The target is a transposase from Betaproteobacteria, possibly just one domain of it.

Target sequence: MAGLATIEEFEEDLEALYETHPDVAGLIDALIEELGNDEDYLQTLLDDVPKWHFMYQPAFEFKLFSEARKSNRSIYSLKLYDLDGSKIPFRVFVTYDRAVNEYLVLSVQPRKTCYDTSTADYRDLCDRYDRLNIFAH

Starting nanobody, numbered sequentially along the chain: QVQLVESGGGLVQAGGSLRLSCAASGITKGIYSYAWYRQDPGKQRALVARIRNTGNTDYDDSVKGRFTISRDNAKNTVHLQMNSLKPEDTAVYYCNAAKILSRKQYWGQGTQVTVSS

Here is the predicted structure of the unmutated complex.
């Protein structure tokens, strides 16, 4: 059965986000809690046509971070939406450990800079991924 | 599956106070917001007050300064303290809960508030 867990560095990111953007932090917190208890949703995230694709107003879109894949890292981003459909200006990054069938939540970063591979934030994300020692694909 | 049960409604004179309570049970993990709505005869439900899982609140302009929404996470309860009540506050009040991932909303069966002049 597919599971969901967070790493300590993500929990630190979330704690910091509570201080600066509490409504965003609360949304992410509730989303991760609900997703972690939804085995059907988790089992379909990597399907060719995943569950969120059919939803009228999904809570997120789940996408491969293609620049990380060029360096042999399988990292995905969640593009988040509030209840009214408005975009949340942050991204949540996750990876999938197929050996134990578990998604791992790695970080939350501002949308504006999160895909810029020249940043310290990108290098930190890669370091978090690399320390997990999971299969790269 | 979230079940919501309201209590605390009744008849009160203008200028009085009531405290509505909403007990949540079932699978309450992942609830993003709780709210109170009101419904007048022949009308759609209208938002009165909302509280997010962070404690941030929203109020309809007509109740601002008179009503206070709060939550007690330990007891899974939400309250609406209604002060300085007016006859126009007369309505059925509904508790609401919403989850962010599933987009589901849950409703109680409502509690009547009647404010006499």
């Amino acid at each position: 059965m597919a599971g969901l867990a967070t790493i300590e560095e993500f929990e630190e990111d979330l704690e910091a986000l509570y201080e600066t953007h509490p409504d965003v932090a609360g949304l992410i917190d509730a989303l991760i809690e609900e997703l972690g208890n939804d085995e059907d949703y988790l089992q379909t995230l990597l399907d060719d046509v995943p569950k969120w694709h059919f939803m009228y107003q999904p809570a997120f879109e789940f996408k491969l971070f293609s620049e990380a894949r060029k360096s042999n890292r399988s990292i995905y981003s969640l593009k988040l939406y509030d209840l009214d459909g408005s975009k949340i200006p942050f991204r949540v990054f996750v990876t999938y450990d197929r050996a134990v069938n578990e998604y791992l939540v790695l970080s939350v970063q501002p949308r504006k800079t999160c895909y810029d591979t020249s940043t310290a934030d990108y290098r930190d994300l890669c370091d978090r991924y690399d320390r997990l020692n999971i299969f790269a694909h | 599956q979230v079940q919501l049960v309201e209590s605390g409604g009744g008849l009160v004179q203008a200028g009085g106070s009531l405290r509505l309570s909403c007990a949540a049970s079932g699978i309450t993990k992942g609830i993003y917001s709780y709210a109170w709505y009101r419904q007048d005869p022949g009308k759609q439900r209208a938002l009165v007050a909302r509280i997010r899982n962070t404690g941030n609140t929203d109020y309809d302009d007509s109740v601002k300064g008179r009503f206070t929404i709060s939550r007690d996470n330990a007891k899974n309860t939400v309250h609406l303290q209604m002060n300085s009540l007016k006859p126009e506050d007369t309505a059925v009040y509904y508790c609401n809960a919403a989850k962010i991932l599933s987009r589901k909303q849950y409703w109680g069966q409502g509690t009547q508030v009647t404010v006499s002049s």

All structures and binding effects here are computed predictions, and none has been measured.

Round 1 makes three mutations in the binder's CDR1: lysine 29 to alanine, glycine 30 to methionine and tyrosine 32 to histidine. Lys29 rests against the target's Glu33, Gly30 only grazes that helix, and Tyr32 covers the target's Gly26, Leu27, Ala30 and Leu83. Swapped into the parent (the best design so far), the set impairs predicted binding. Ala29 and Met30 make only glancing contact, and His32 keeps just Leu27 and Ala30. Lost packing is a plausible cause, but no single mutation can be blamed.

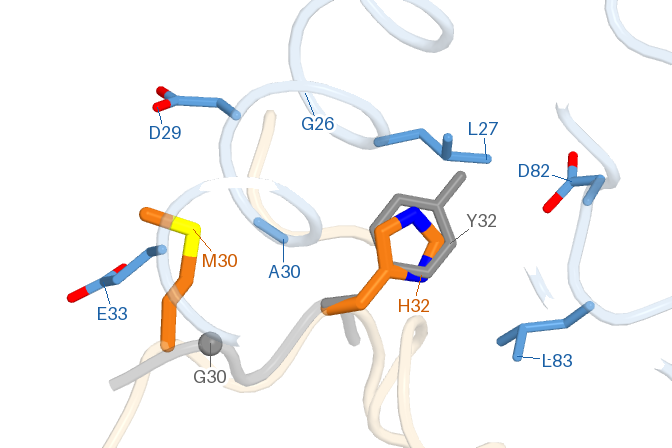
Tyrosine 32 to histidine and glycine 30 to methionine near the target's Leu27, Ala30 and Glu33, with old side chains gray, new ones orange and target residues blue. The close-ups each come from a single predicted structure, whose polar contacts are dashed; the description keeps to bonds found in a majority of the models.

Round 2 changes the binder's lysine 29, which lies against the target's Glu33, to arginine. With this applied, predicted binding stays about flat, so the parent is kept. Arg29 makes a salt bridge with Glu33, but the pair may be too exposed to water to add much.

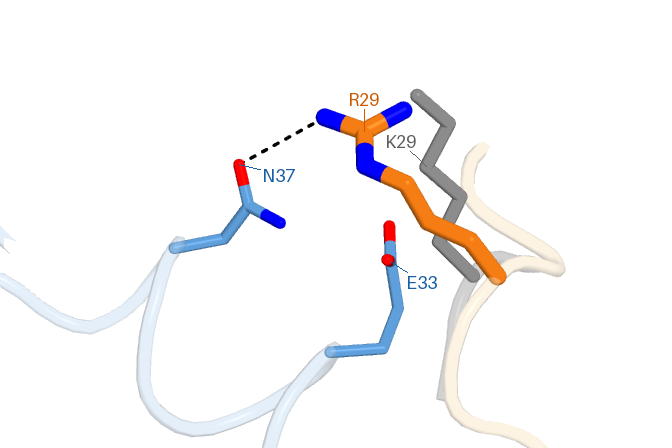
Lysine 29 to arginine, with the target's Glu33 and Asn37.

Round 3 combines asparagine 53 to tyrosine in CDR2 with lysine 99 to aspartate and serine 102 to histidine in CDR3. Asn53 hydrogen-bonds to the backbone of the target's Gly26, while Lys99 and Ser102 both contact its Glu34. Together these weaken predicted binding severely. The variant has no reliable modelled placement, so I can only guess that a bulky ring crowds Gly26 or that Asp99 repels Glu34.

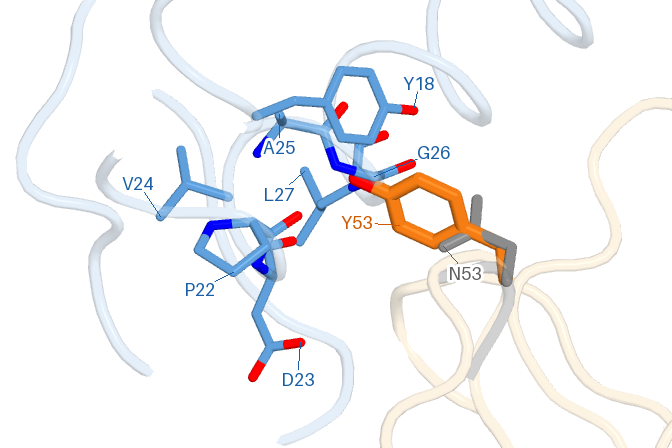
Asparagine 53 to tyrosine near the target's Asp23 and Gly26, with the variant overlaid on the parent's pose.

Round 4 tries lysine 29 to arginine, tyrosine 32 to glutamine and arginine 103 to lysine. Lys29 and Tyr32 sit as before, and Arg103, in CDR3, hydrogen-bonds to the target's backbone at Gln57, Pro58 and Asp82. This leaves the binder's predicted hold far looser than the parent's, with no trustworthy pose. Arg29 was neutral alone, so suspicion falls on losing the tyrosine ring, the arginine's broad hydrogen-bonding head, or both.

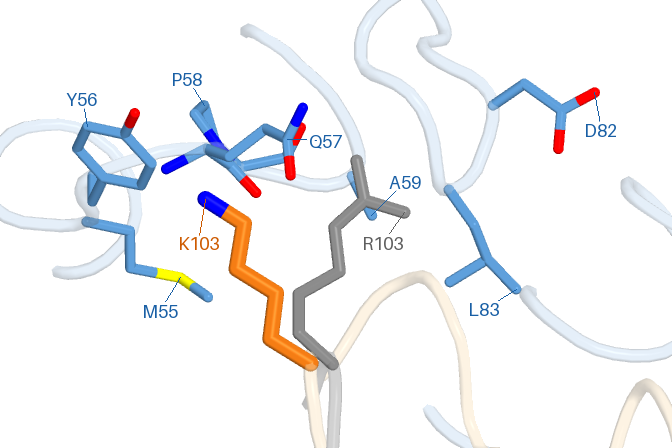
Arginine 103 to lysine beside the target's Gln57, Pro58 and Asp82, overlaid on the parent's pose.

Round 5 changes leucine 101 to histidine. This CDR3 leucine sits in a largely hydrophobic pocket formed by the target's Leu31, Glu34, Leu35, Tyr41 and Phe60. Of the two designs, the parent is the better predicted binder. His101 gains a hydrogen bond to the target's Asp38 but loses Phe60, and the new bond probably doesn't repay putting a polar ring among greasy side chains.

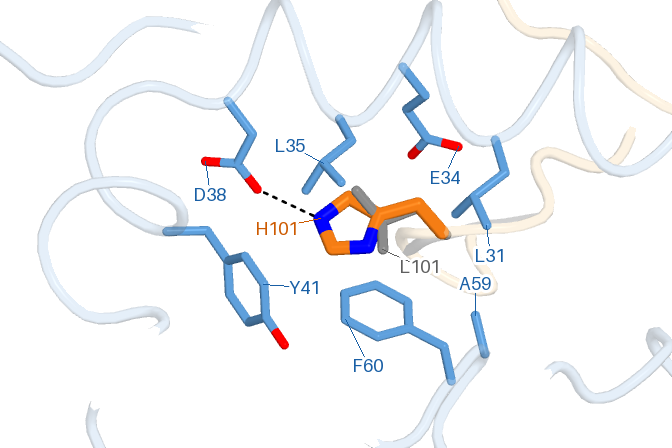
Leucine 101 to histidine among the target's Leu31, Leu35, Asp38, Tyr41 and Phe60.

Round 6 brings tyrosine 32 to asparagine, leucine 101 to phenylalanine and arginine 103 to aspartate. The old residues contact the target's Leu27 patch, Leu31 pocket and Gln57 loop, respectively. Swap these in and the nanobody ends up a much weaker predicted binder, without a dependable pose. Aspartate cannot donate hydrogen bonds to backbone carbonyls as arginine can, though any of the three mutations could be responsible.

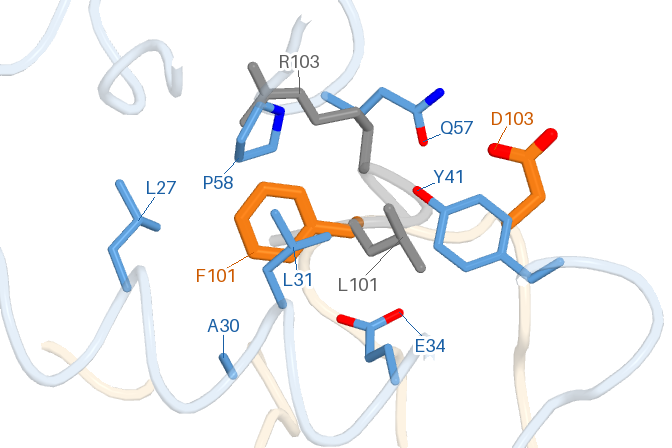
Leucine 101 to phenylalanine and arginine 103 to aspartate, with the target's Leu31, Tyr41, Gln57 and Pro58.

Round 7 changes only tyrosine 32, the ring over the target's Gly26, Leu27, Ala30 and Leu83, to glutamate. In the parent, this mutation impairs predicted binding. Glu32 holds on to Ala30 alone, and the binder's Leu101 loses contact with the target's Leu31. A carboxylate is likely a poor cover for a nonpolar patch flanked by the target's Asp23 and Asp82.

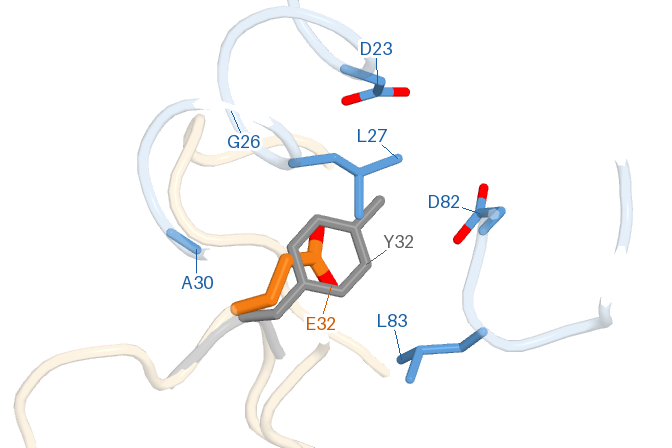
Tyrosine 32 to glutamate, with the target's Asp23, Leu27, Ala30, Asp82 and Leu83.

Round 8 combines isoleucine 31 to valine, threonine 54 to glutamate and lysine 99 to leucine. Ile31 has no steady target contact, Thr54 in CDR2 hydrogen-bonds to the target's Asp23, and Lys99 leans on its Glu34. With these applied, predicted binding goes down. Val31 brushes the target's Ala30 and Leu99 still meets Glu34, while Glu54 sits against Asp23 without the hydrogen bond. That pairing of acids is my main suspect, although it isn't tested alone.

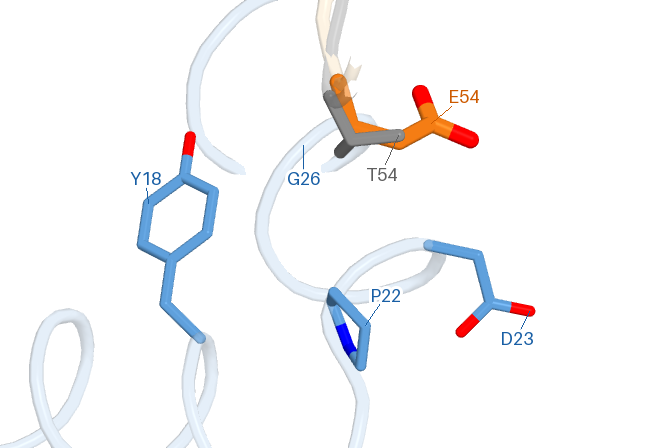
Threonine 54 to glutamate near the target's Pro22 and Asp23.

Round 9 changes arginine 103 to tyrosine. Besides bonding to the target's backbone at Gln57, Pro58 and Asp82, the arginine lies against Ala59 and Leu83. The mutation weakens predicted binding. Tyr103 keeps the bonds to Gln57 and Pro58 but loses Asp82 and Leu83, and the binder's Ile100 and Ser102 shed contacts too. Arginine seems better able to span the gap between these stretches of the target.

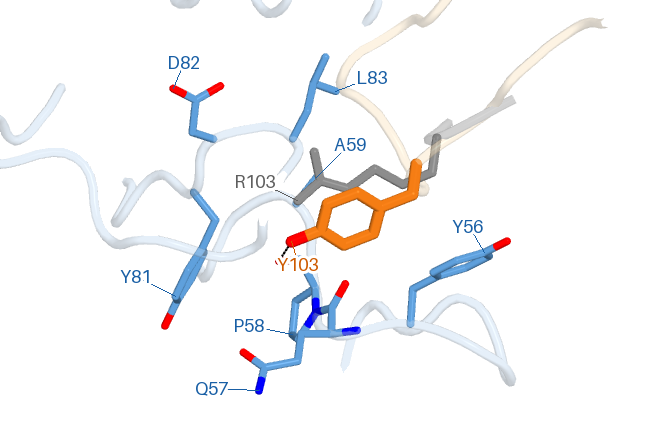
Arginine 103 to tyrosine, with the target's Gln57, Pro58, Ala59, Asp82 and Leu83.

Round 10 changes lysine 99, which leans on the target's Glu34, to phenylalanine. This leaves the predicted hold tighter, and the variant becomes the parent. Phe99 meets the same Glu34, while the binder's Tyr32 gains a hydrogen bond to the target's Asp82. The lysine had no salt bridge to lose, and a hydrophobic side chain may pack better here or help settle the loops.

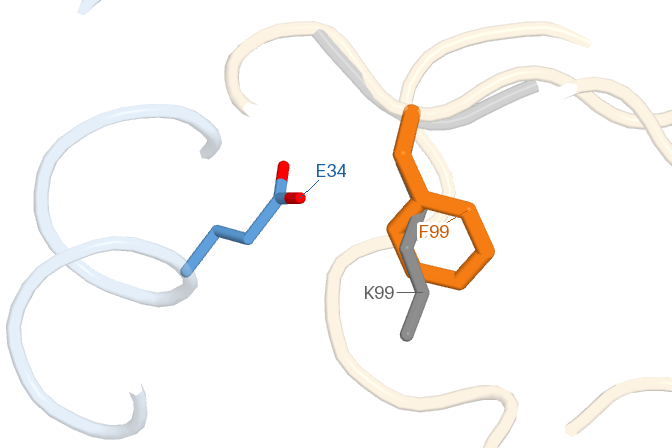
Lysine 99 to phenylalanine beside the target's Glu34.

Round 11 changes the new phenylalanine 99, against the target's Glu34, to leucine. Neither design is clearly the better predicted binder, so Phe99 stays. Leu99 makes the same contact, suggesting that hydrophobic bulk matters more than aromaticity. It also makes this leucine an unlikely culprit in round 8.

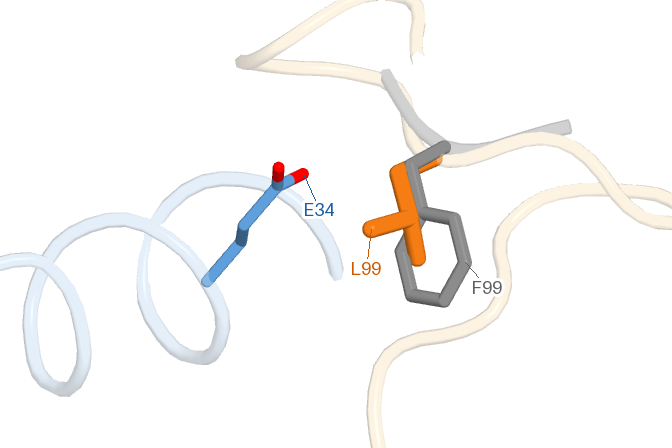
Phenylalanine 99 to leucine beside the target's Glu34.

Round 12 changes tyrosine 32 to alanine. The tyrosine now covers the target's Leu27, Ala30 and Leu83 and hydrogen-bonds to Asp82. Swap in alanine and the nanobody ends up a far weaker predicted binder. Ala32 touches only Leu83. The binder's Arg52 picks up a salt bridge to Asp82, but its Lys29 loses one that the parent makes to Glu33, and its Arg103 lets go of Gln57. The ring apparently both covers the patch and steadies the surrounding interface.

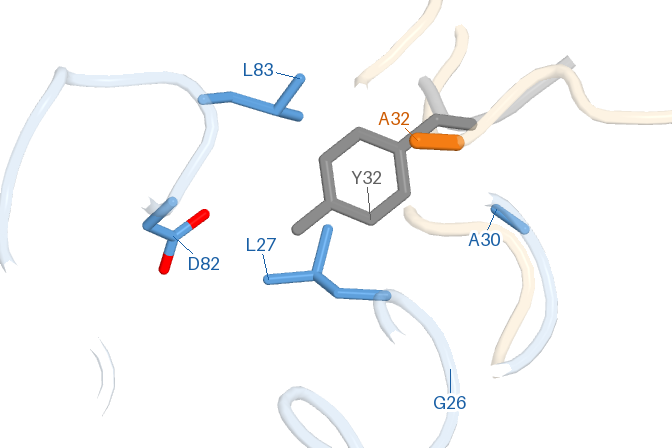
Tyrosine 32 to alanine, with the target's Leu27, Ala30, Asp82 and Leu83.

Round 13 makes asparagine 56 to serine, isoleucine 100 to leucine and serine 102 to arginine. Asn56 in CDR2 hydrogen-bonds to the target's Asp23, Ile100 lies on its Leu27, Ala30, Leu31, Asp82 and Leu83, and Ser102 bonds to its Glu34. Swapped into the parent, the set boosts predicted binding, and all three are carried forward. Ser56 keeps the Asp23 bond, and Leu100 keeps the nonpolar contacts. Arg102 gives up Glu34 for a salt bridge to the target's Asp38 and packing against Tyr41 and Trp52. That extra reach is an appealing explanation, but the credit belongs to the set.

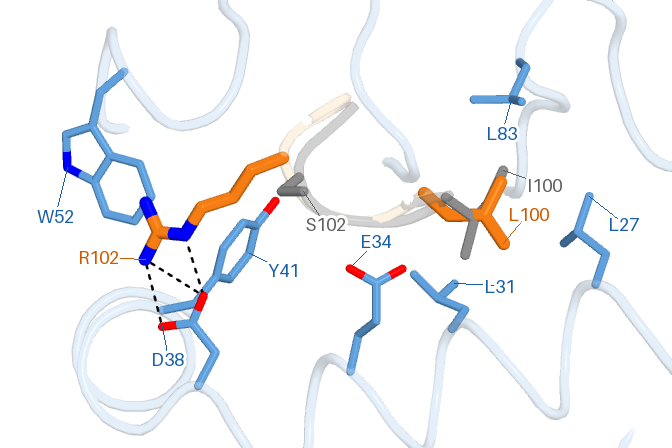
Isoleucine 100 to leucine and serine 102 to arginine, with the target's Leu27, Leu31, Asp38, Tyr41 and Trp52.

Round 14 changes leucine 101 to phenylalanine by itself. The leucine fills the target's pocket of Leu31, Leu35, Tyr41 and Phe60, also touching Glu34 and Asp38. With this applied, predicted binding drops sharply. Phe101 touches the same residues, so its own contacts don't explain the drop. Elsewhere, the binder's Lys29 loses its salt bridge and Arg103 its bond to the target's Gln57, hinting that the larger ring nudges the binder out of position.

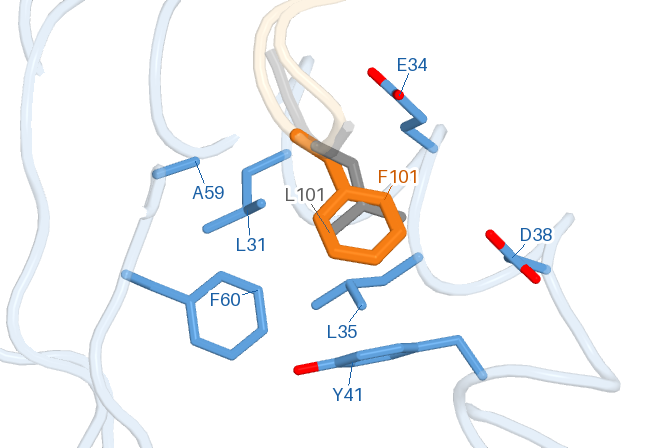
Leucine 101 to phenylalanine among the target's Leu31, Leu35, Tyr41 and Phe60.

Round 15 combines arginine 52 to glycine, leucine 101 to asparagine and arginine 103 to tyrosine. Arg52 in CDR2 only skims the target's Asp23, Leu101 fills the pocket, and Arg103 grips the Gln57 loop. The combination greatly weakens predicted binding, and no convincing pose emerges. Tyr103 already hurt alone, and a polar residue in the pocket probably adds to the damage. The effect of Gly52 can't be separated out.

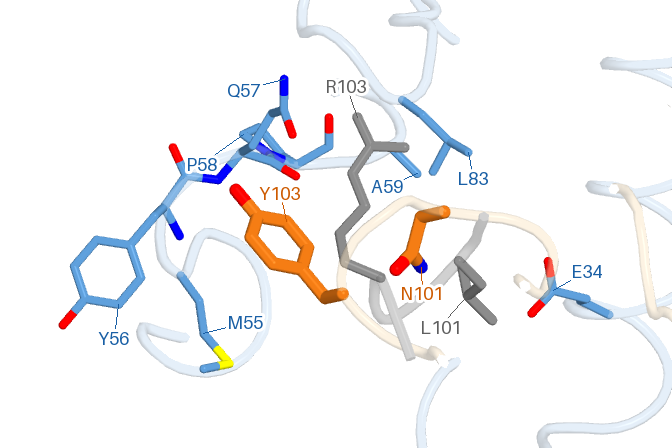
Leucine 101 to asparagine and arginine 103 to tyrosine near the target's Glu34, Gln57 and Pro58, overlaid on the parent's pose.

Round 16 revisits lysine 29 to arginine, now with the lysine salt-bridged to the target's Glu33. This leaves the predicted hold about as it was, and Lys29 stays. Arginine makes the same bridge, so the two appear interchangeable here.

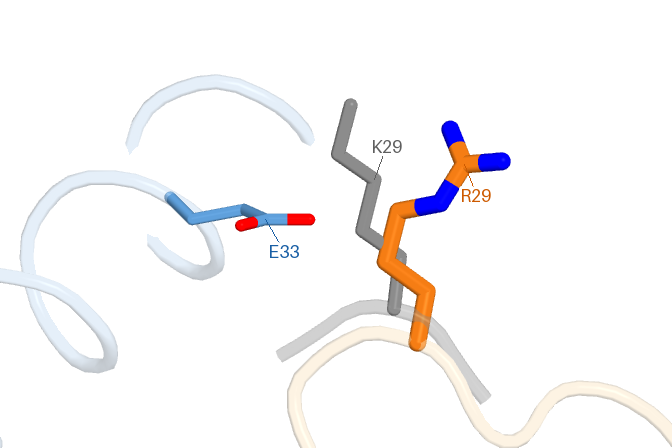
Lysine 29 to arginine beside the target's Glu33.

Round 17 changes glycine 30, which grazes the target's Ala30, Glu33 and Glu34, to isoleucine. Of the two designs, the variant is the better predicted binder, and it is kept. Ile30 itself only brushes Glu33. The binder's Lys29 loses its salt bridge, and its Arg102 moves against the target's like-charged Lys51. These contacts don't explain the gain, though replacing a flexible glycine might stiffen CDR1.

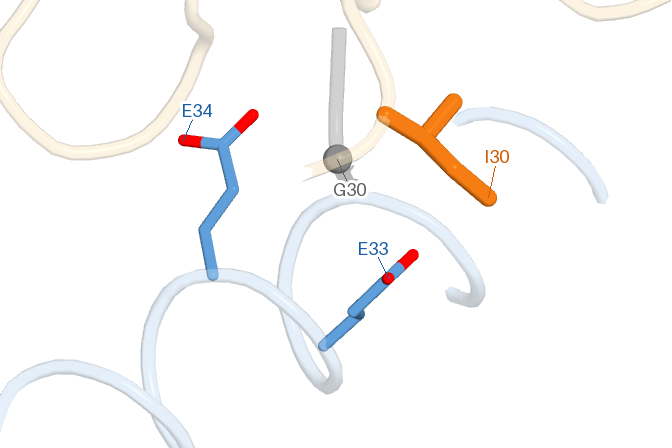
Glycine 30 to isoleucine near the target's Glu33 and Glu34.

That variant is the best overall, with a confidently modelled interface and far better predicted binding than the start. It carries the mutations Ile30, Ser56, Phe99, Leu100 and Arg102.

Final sequence: QVQLVESGGGLVQAGGSLRLSCAASGITKIIYSYAWYRQDPGKQRALVARIRNTGSTDYDDSVKGRFTISRDNAKNTVHLQMNSLKPEDTAVYYCNAAFLLRRKQYWGQGTQVTVSS

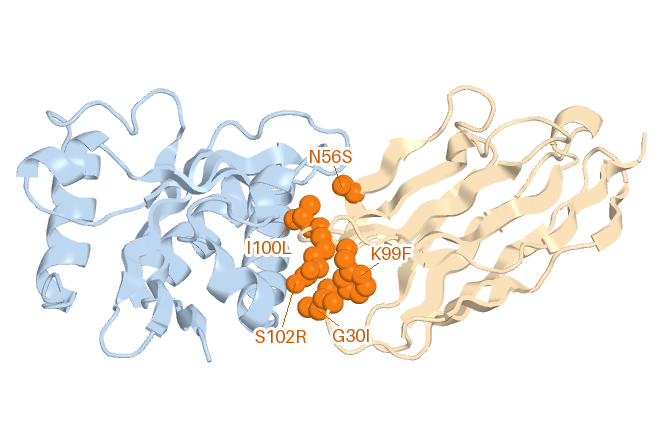
The final complex, with the target pale blue, the binder pale orange and side chains that differ from the start as orange spheres.

For this target, the predictions favor a snug hydrophobic core with polar contacts around it. The clearest anchors on the binder are Tyr32, covering the target's Leu27, Ala30 and Leu83 and bonding to Asp82; Leu101, in the pocket of Leu31, Leu35, Tyr41 and Phe60; and Arg103, holding the backbone at Gln57, Pro58 and Asp82. Between them, an aliphatic residue at 100 lies on the target's Leu27, Leu31 and Leu83, and the backbone at 100 and 101 bonds to its Glu34.

Around that core, the predictions favor phenylalanine or leucine at binder position 99 and isoleucine over glycine at 30, with either lysine or arginine at 29. Arginine at 102, reaching the target's Asp38, and small neutral hydrogen-bonding residues at 53, 54 and 56, facing its Gly26 and Asp23, also fit, though none is tested alone. The predictions argue against shrinking position 32 or making it acidic, putting a polar or aromatic side chain at 101, replacing Arg103, and probably placing an acid opposite the target's Asp23.